A tryptophan on one of the target's helices is the landmark of this site, a broad aromatic side chain on a surface that also carries several lysines, arginines and histidines. The target was a DUF309 domain-containing protein from Deinococcus, possibly just one domain of it, and the binder was an antibody Fv. Nothing was tested at the bench, so all structures and effects on binding here are computed predictions.

Target sequence: MNGPDHWTDRDAQAFARGAALFARGEWWEAHEAWEEPWQRAAGPDRAFLQALILLAAALHKRWHHGSLTHRNYHKAARYLDTLPPAYGGVDLARLRAEVWEALGDPARRPTLRPAPPATPIAPVPPGP

Starting Fv, numbered sequentially along each chain: VH: EVKLDETGGGLVQPGRPMKLSCVASGFTFSDYEMNWVRQSPEKGLEWVAQIDILGGKTETYYSDSVKGRFTISRDDSKSSVYLQMNNLRVEDMGIYYCTGGQFSTLYWGQGTSVTVSS VL: DVVMTQTPLSLPVSLGDQASISCRSSQSVDNFDPFYGLRWYLQKPGQSPKVLIYKISNRYSGVPDRFSGSGSGTDFTLKISRVEAEDLGVYFCSQSKDVPETFGGGTKLEIK

Co-folded model of the target and the binder:
Amino acid sequence: MNGPDHWTDRDAQAFARGAALFARGEWWEAHEAWEEPWQRAAGPDRAFLQALILLAAALHKRWHHGSLTHRNYHKAARYLDTLPPAYGGVDLARLRAEVWEALGDPARRPTLRPAPPATPIAPVPPGP
Amino acid sequence: EVKLDETGGGLVQPGRPMKLSCVASGFTFSDYEMNWVRQSPEKGLEWVAQIDILGGKTETYYSDSVKGRFTISRDDSKSSVYLQMNNLRVEDMGIYYCTGGQFSTLYWGQGTSVTVSS
Amino acid sequence: DVVMTQTPLSLPVSLGDQASISCRSSQSVDNFDPFYGLRWYLQKPGQSPKVLIYKISNRYSGVPDRFSGSGSGTDFTLKISRVEAEDLGVYFCSQSKDVPETFGGGTKLEIK
């Protein structure tokens, strides 16, 4: 999984590395992999990476530090609400639901799943 | 260039109110949680209040020392955060800084001085 | 609240010396949250604090590589490999897991 088509090989590789780590439950490491392309990102790409990092952080805090507030999950929702339900080749609506379930059940293993076959472009504009 | 400009400080008598303002520029203000942090010789640096927007709802947090007396608010259309300080005490005196954070990014304003004296 | 204890309170140096400042937290603060964590600030006279280090060891943009942060758990260190005149001032550590952020009492780096 390589993210948006306009990304460089460097960004696509960092994204894919984070996705693999996330699927293995290595959420701290996933956030580190995604932070690098996030620093270079703008507009919807930045919101996308922000949301992914926040979802990873929510799972990390829940299961490694016992946090029950889910504050980072709710912060992620702010960015997901600016994006279409599928972005960057990822089914974001499904990811959002899977992460919520995994915050309540350690047996759940959320992963970045491929977006369904293409639909016209999202209504959310690029950031300023 | 990111800039946070605090105003509204000055001399105030104990028991009286004061309102601080902070105007931000150079970043997308609505993405940031905003804070007030104060500094005094006796207590050093001390976090006061935070405001953020989570899932379309405003969330506010206060240190125990100011809860019930201070109110933090924001106006995203003006890129501004405010601190309404009621029933000021001598221990509230100090330099008040506006700060904004997102991920590893952290900005501090220059501060505005609050003197609480009879 | 997490209590941050800095040592020393005053650190007299000669220019060119290595300087080392310690910060101890009452609770573990490493690897807690990617947005918060252990920070180091420098405050020069008449100025607001400026971030030097975030997440224990990451230099903030424009911070010279003579500054390095390290540590884990409850014990953290800021090192300055060769002190320059512009490095003089008061250094603070801080932590945040969520709210509140809490700060150390400061270490004044000054000329002998």

At the start, heavy-chain Phe103 in CDR-H3 rested against that tryptophan, target Trp38, and against target Ile53. Heavy-chain Glu33 and Asp52 paired with target Lys75 and Arg78, respectively. CDR-L1 lay across target Trp28, His31, Ala57, Lys61 and His65.

Trial 1 put heavy-chain G101L, F103L and T105I into CDR-H3, and this form was predicted to perform better against the target than the starting design. Leu103 kept the phenylalanine's contacts with target Trp38 and Ile53 and added Gln50. Ile105 reached target Trp38, which the threonine had not, while Leu101 made no steady contact. More hydrocarbon around the tryptophan plausibly helped, though the mutations were not tested separately. The trio became the current lead.

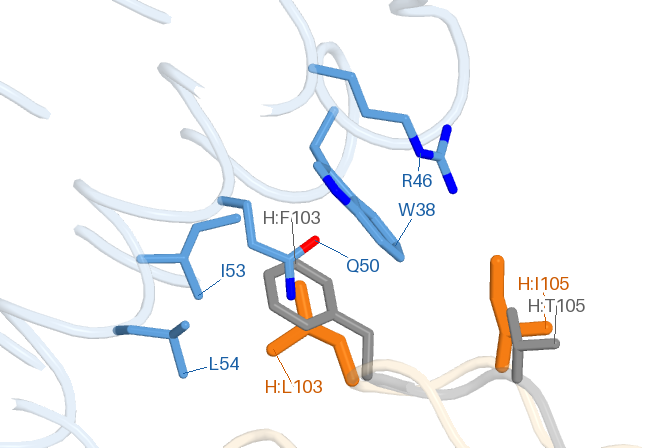
Heavy-chain F103L and T105I with target Trp38, Arg46, Gln50, Ile53 and Leu54, showing old side chains in gray, new ones in orange and target residues in blue. Only one of the repeated predictions is pictured each time, with dashes for its possible hydrogen bonds; the description keeps to bonds found in a majority of the models.

Trial 2 brought light-chain F32R and Y36S, and predicted affinity worsened sharply. Within CDR-L1, Phe32 had packed on target Lys61 and His65, but arginine kept only His65. Serine lost Tyr36's hydrogen bonds to target Arg71 and Lys75. Extra positive charge probably suited this basic patch poorly, and serine lacks tyrosine's reach. Neither was kept.

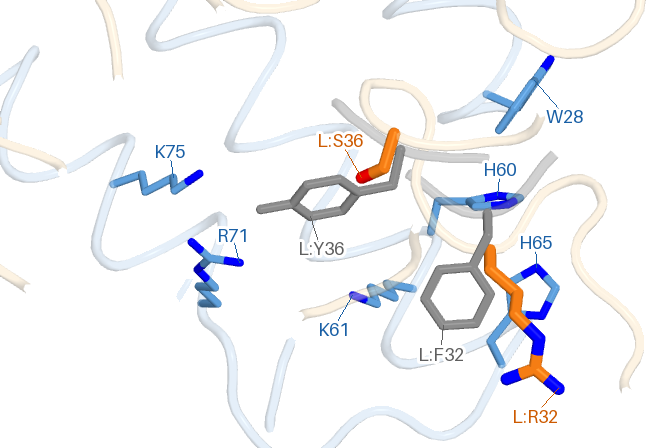
Light-chain F32R and Y36S with target Trp28, His60, Lys61, His65, Arg71 and Lys75.

Once light-chain Y54E and D98E were introduced in trial 3, the modelled Fv became a much weaker binder. Framework Tyr54 had only grazed target Gln39, and its replacement put a negative charge near target Glu35, a likely repulsion. In CDR-L3, the longer Glu98 traded the aspartate's salt bridge with target Arg71 for one with Lys61 and a hydrogen bond to Thr69. The current lead stood.

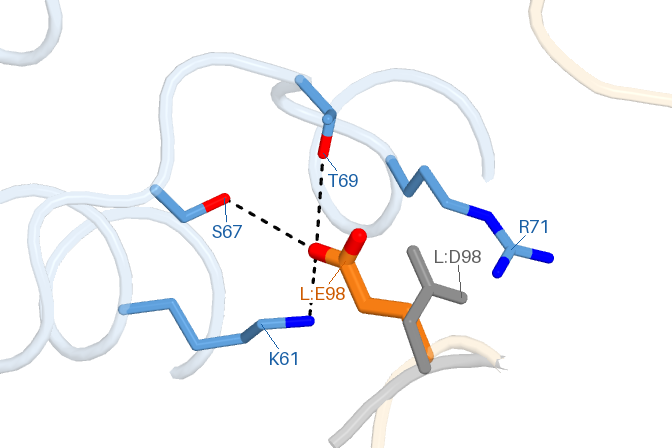
Light-chain D98E with target Lys61, Ser67, Thr69 and Arg71.

In trial 4, the heavy-chain Q102E, L103F and L106D form was predicted to perform far worse than the current lead. Gln102 had packed on target Trp38 and hydrogen-bonded to Arg46 and Gln50, whereas glutamate hardly engaged the target. Phe103 touched the same residues as leucine, and position 106 made no steady contact either way. Losing the glutamine's neutral amide was the most visible suspect, and all three were dropped.

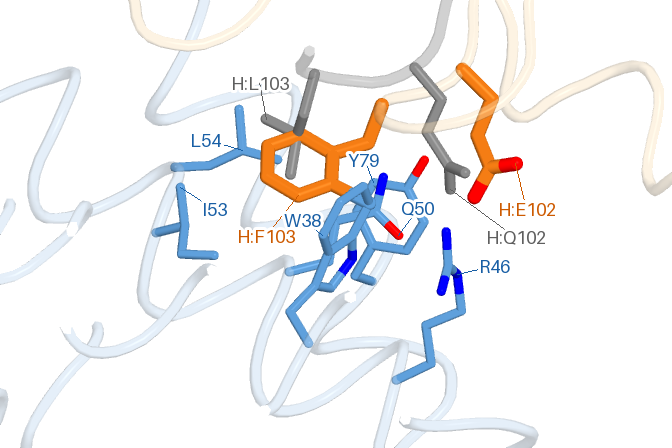
Heavy-chain L103F and Q102E with target Trp38, Arg46, Gln50, Ile53, Leu54 and Tyr79.

Trial 5 combined heavy-chain D52N and L54Y with light-chain D33P, and computed affinity fell steeply. In CDR-H2, Asn52 gave up the salt bridge that aspartate now made with target Arg71, although Tyr54 added packing on target His74. Light-chain Pro33 touched target Ala57 but lost Asp33's salt bridge to Lys61 and hydrogen bond to Asn72. Removing two acids that faced basic residues probably outweighed the new packing, and the set was discarded.

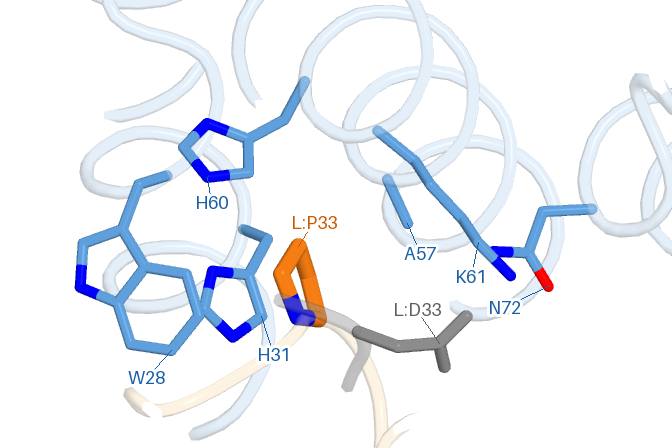
Light-chain D33P with target Trp28, His31, Ala57, His60, Lys61 and Asn72.

With heavy-chain G56S and light-chain P100R in trial 6, the Fv became a tighter binder in the prediction. Neither position touched the target steadily, before or after, so direct contacts did not explain it. Elsewhere, heavy-chain Ser30, Asp31 and Tyr61 gained hydrogen bonds to target Arg78, Tyr79 and Arg71, respectively, while a few other contacts faded. The loops may have settled differently. Both mutations joined the current lead.

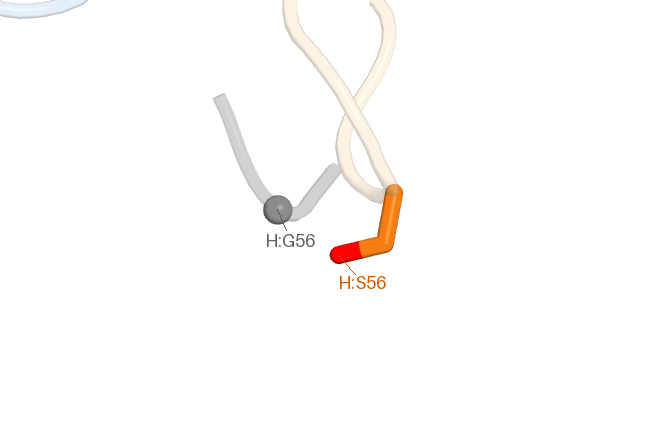
Heavy-chain G56S, with no target residue close enough to be drawn.

Trial 7's form, with heavy-chain E33V and light-chain F35Y and Y36F, was predicted to perform on a par with the current lead. Val33 lost the CDR-H1 salt bridge to target Lys75. Light-chain Tyr35 swapped packing on target Leu54 for packing on Lys75 and a hydrogen bond to Gln50. Light-chain Tyr36 had only brushed the target in this lead, so Phe36 had little to lose. Gains and losses may have cancelled, and nothing was carried forward.

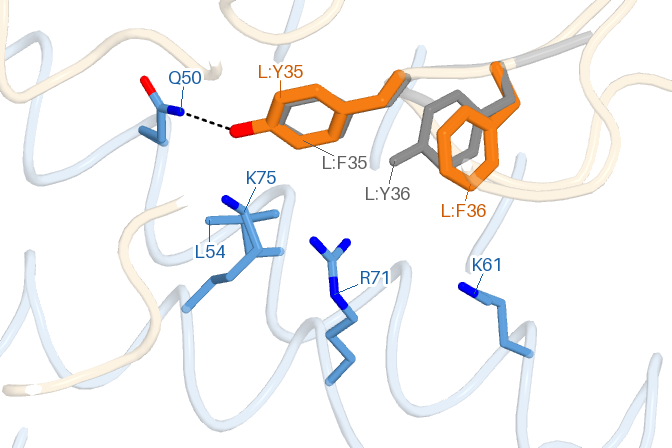
Light-chain F35Y and Y36F with target Gln50, Leu54, Lys61, Arg71 and Lys75.

Trial 8 introduced heavy-chain S104L with light-chain F32Y and V99Q, and expected affinity was roughly maintained. Ser104 had hydrogen-bonded to target Glu35 and Gln39, and leucine instead packed on both and on Trp38. Light-chain Tyr32 added packing on target Lys61, and Gln99 on target Arg71, but heavy-chain Glu33 lost its salt bridge. Trading polar contacts for packing seemed to buy nothing, so the current lead stayed.

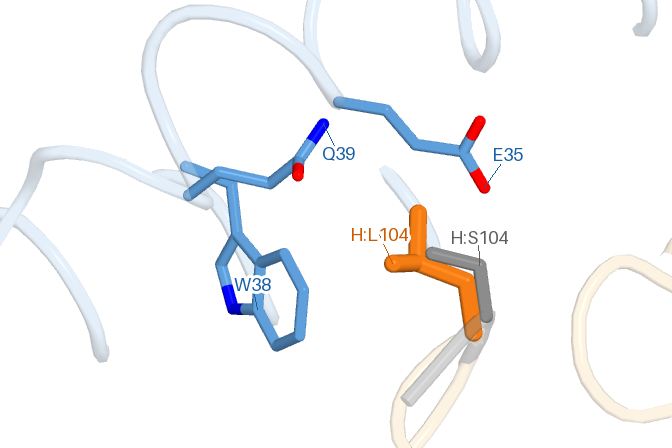
Heavy-chain S104L with target Glu35, Trp38 and Gln39.

Once heavy-chain L103V and light-chain N31I and F35L went in for trial 9, the Fv became a far weaker predicted binder. The shorter Val103 held target Trp38 but no longer reached Gln50 or Ile53. Light-chain Asn31 had packed on target Trp28 and made backbone hydrogen bonds with His60 and His65, while isoleucine merely skimmed Trp28. Light-chain Leu35 touched target Lys75 in place of Leu54. Both loops appeared to fit less closely, and none of this was kept.

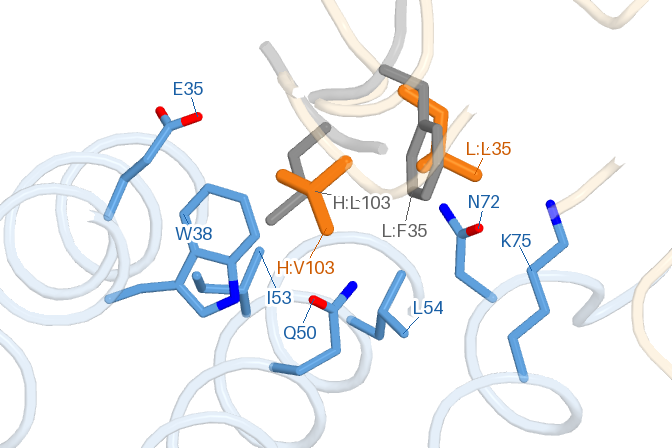
Heavy-chain L103V and light-chain F35L with target Glu35, Trp38, Gln50, Ile53, Leu54, Asn72 and Lys75.

In trial 10, the heavy-chain L54Q and light-chain V99A form fared about as well as the current lead in the model. Gln54 lost leucine's packing on target His74 and Lys75 and only grazed Arg78. Light-chain position 99 stayed at the fringe of target Arg71. Neither original side chain looked essential, but the current lead was retained.

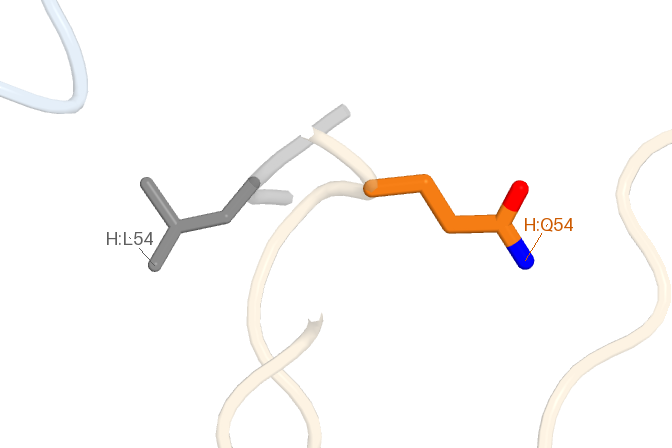
Heavy-chain L54Q, with the old binder laid onto the new pose and no target residue close enough to be drawn.

Trial 11 made heavy-chain I53Y, L103Y and S104T, and predicted affinity improved. Tyr53 in CDR-H2 packed on target Arg78, which isoleucine had scarcely reached. Tyr103 kept leucine's contacts with target Trp38, Gln50 and Ile53 and added packing and a hydrogen bond with Glu35. Thr104 lost serine's hydrogen bonds, but light-chain Tyr54 gained one to target Glu35. Tyrosine's ring and hydroxyl plausibly suited a patch that is both greasy and acidic, though no single mutation could be credited. All three entered the current lead.

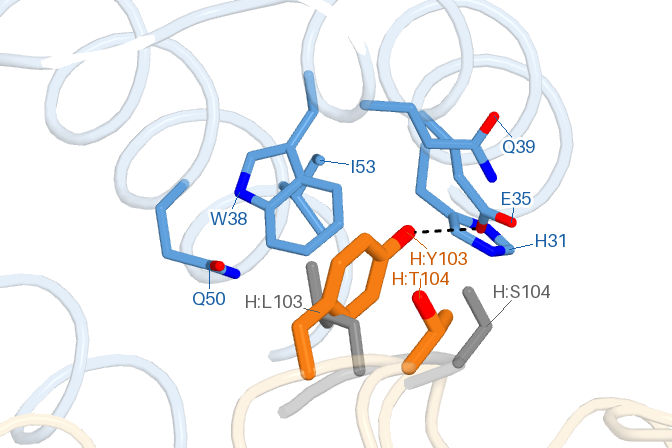
Heavy-chain L103Y and S104T with target His31, Glu35, Trp38, Gln39, Gln50 and Ile53.

With light-chain N31L and D33E in trial 12, the Fv was expected to become a much weaker binder. Leu31 kept the backbone hydrogen bond to target His65 but lost the one to His60, along with asparagine's packing and hydrogen bond at Trp28. Glu33 preserved the links to target Lys61 and Asn72, losing only the packing on Lys61. As in trial 9, a hydrophobic replacement for Asn31 looked the likelier culprit. Both were set aside.

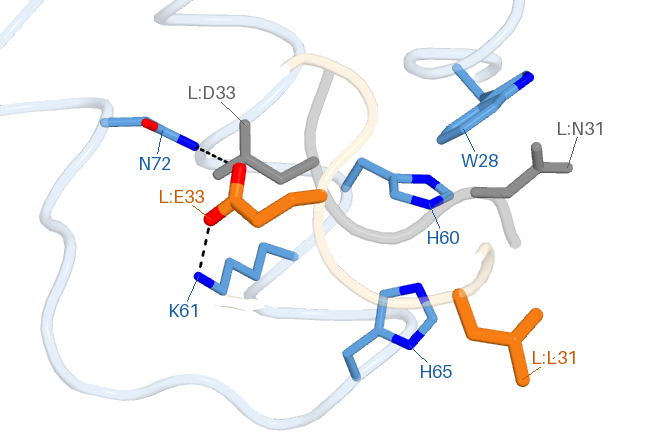
Light-chain N31L and D33E with target Trp28, His60, Lys61, His65 and Asn72.

The heavy-chain Y103L and light-chain D33G form in trial 13 was predicted to perform far below the current lead. Leu103 gained target Leu54 but let go of Glu35. Gly33, having no side chain, lost the grip on target Lys61 and Asn72, and neighbouring light-chain Pro34 and Phe35 lost packing too. Either mutation could have been costly, and neither was adopted.

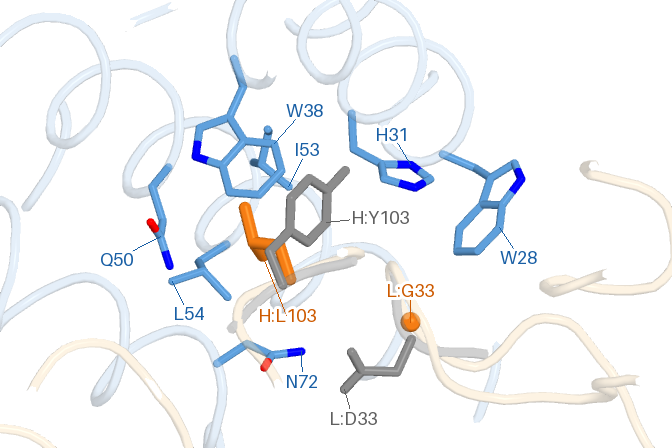
Heavy-chain Y103L and light-chain D33G with target Trp28, His31, Trp38, Gln50, Ile53, Leu54 and Asn72.

Trial 14 paired heavy-chain Y53I and Y103L with light-chain K97E, and modelled affinity worsened greatly. Heavy-chain Ile53 lost the packing on target Arg78, and both heavy-chain position 103 and light-chain Tyr54 lost their hydrogen bonds to target Glu35. Position 97 in CDR-L3 made no steady contact in either form. This supported the value of trial 11's tyrosines, though an indirect effect of K97E remained possible. The current lead stood.

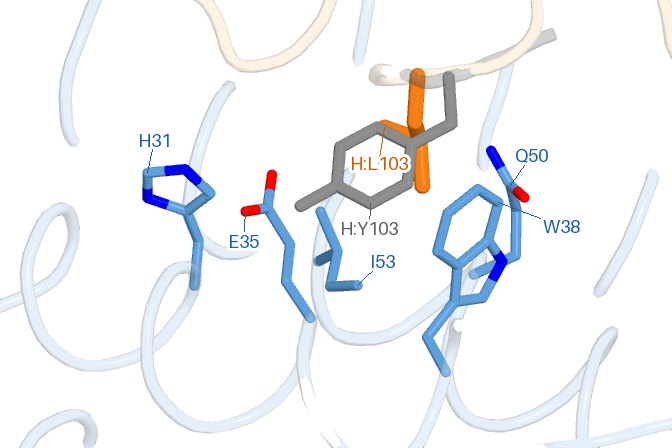
Heavy-chain Y103L with target His31, Glu35, Trp38, Gln50 and Ile53.

Once heavy-chain Y53A and light-chain P34L and Y36Q were introduced in trial 15, the Fv became a far weaker binder by prediction. Ala53 replaced ring packing on target Arg78 with a backbone hydrogen bond. Light-chain Pro34 had nestled against target Trp28, His31 and Ala57, and Tyr36 had hydrogen-bonded to Arg71, but neither replacement made steady contact. Proline's rigid ring may also have shaped CDR-L1. These mutations were dropped.

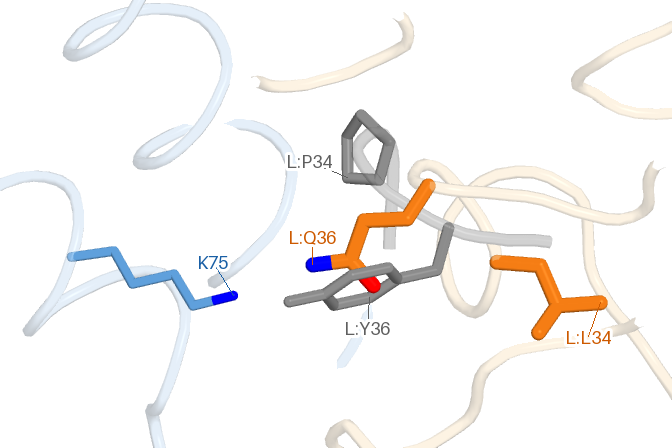
Light-chain P34L and Y36Q with target Lys75, the old binder laid onto the new pose.

The best design overall came from trial 11. It carried heavy-chain I53Y, G56S, G101L, F103Y, S104T and T105I plus light-chain P100R, and was predicted to bind far better than the start, with a confidently modelled interface.

Final Fv: VH: EVKLDETGGGLVQPGRPMKLSCVASGFTFSDYEMNWVRQSPEKGLEWVAQIDYLGSKTETYYSDSVKGRFTISRDDSKSSVYLQMNNLRVEDMGIYYCTGLQYTILYWGQGTSVTVSS VL: DVVMTQTPLSLPVSLGDQASISCRSSQSVDNFDPFYGLRWYLQKPGQSPKVLIYKISNRYSGVPDRFSGSGSGTDFTLKISRVEAEDLGVYFCSQSKDVRETFGGGTKLEIK

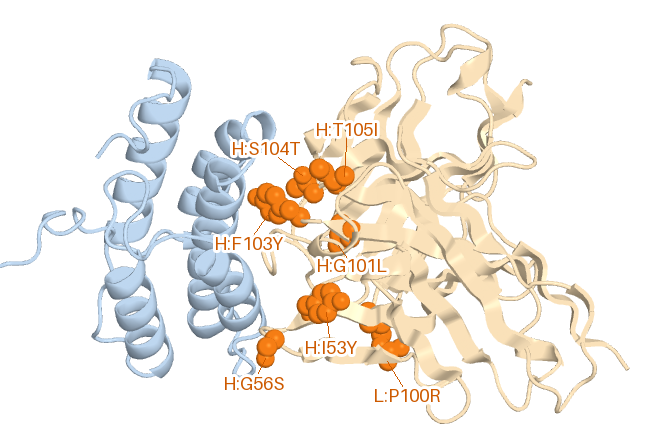
The whole final complex, with the target pale blue, the binder pale orange and side chains that differ from the start as orange spheres.

For this target, the predictions favored covering Trp38 with heavy-chain Tyr103 and Ile105, the tyrosine also reaching target Ile53 and Glu35. They favored a neutral amide at heavy-chain 102 beside target Gln50 and Tyr79, and an aromatic at heavy-chain 53 against target Arg78. The target's basic residues were best met by acids, with heavy-chain Asp52 facing Arg71 and Lys75 and light-chain Asp33 facing Lys61. The rest of CDR-L1 did best with polar Asn31, compact Pro34 and aromatics at 32, 35 and 36.

Most mutations came in groups, so the warnings are inferences. The predictions disfavored an acid near target Glu35, arginine at light-chain 32, hydrophobic replacements for light-chain Asn31, a short side chain at heavy-chain 103, and removing those two aspartates. Heavy-chain 33, 54 and 104 and light-chain 99 appeared more forgiving.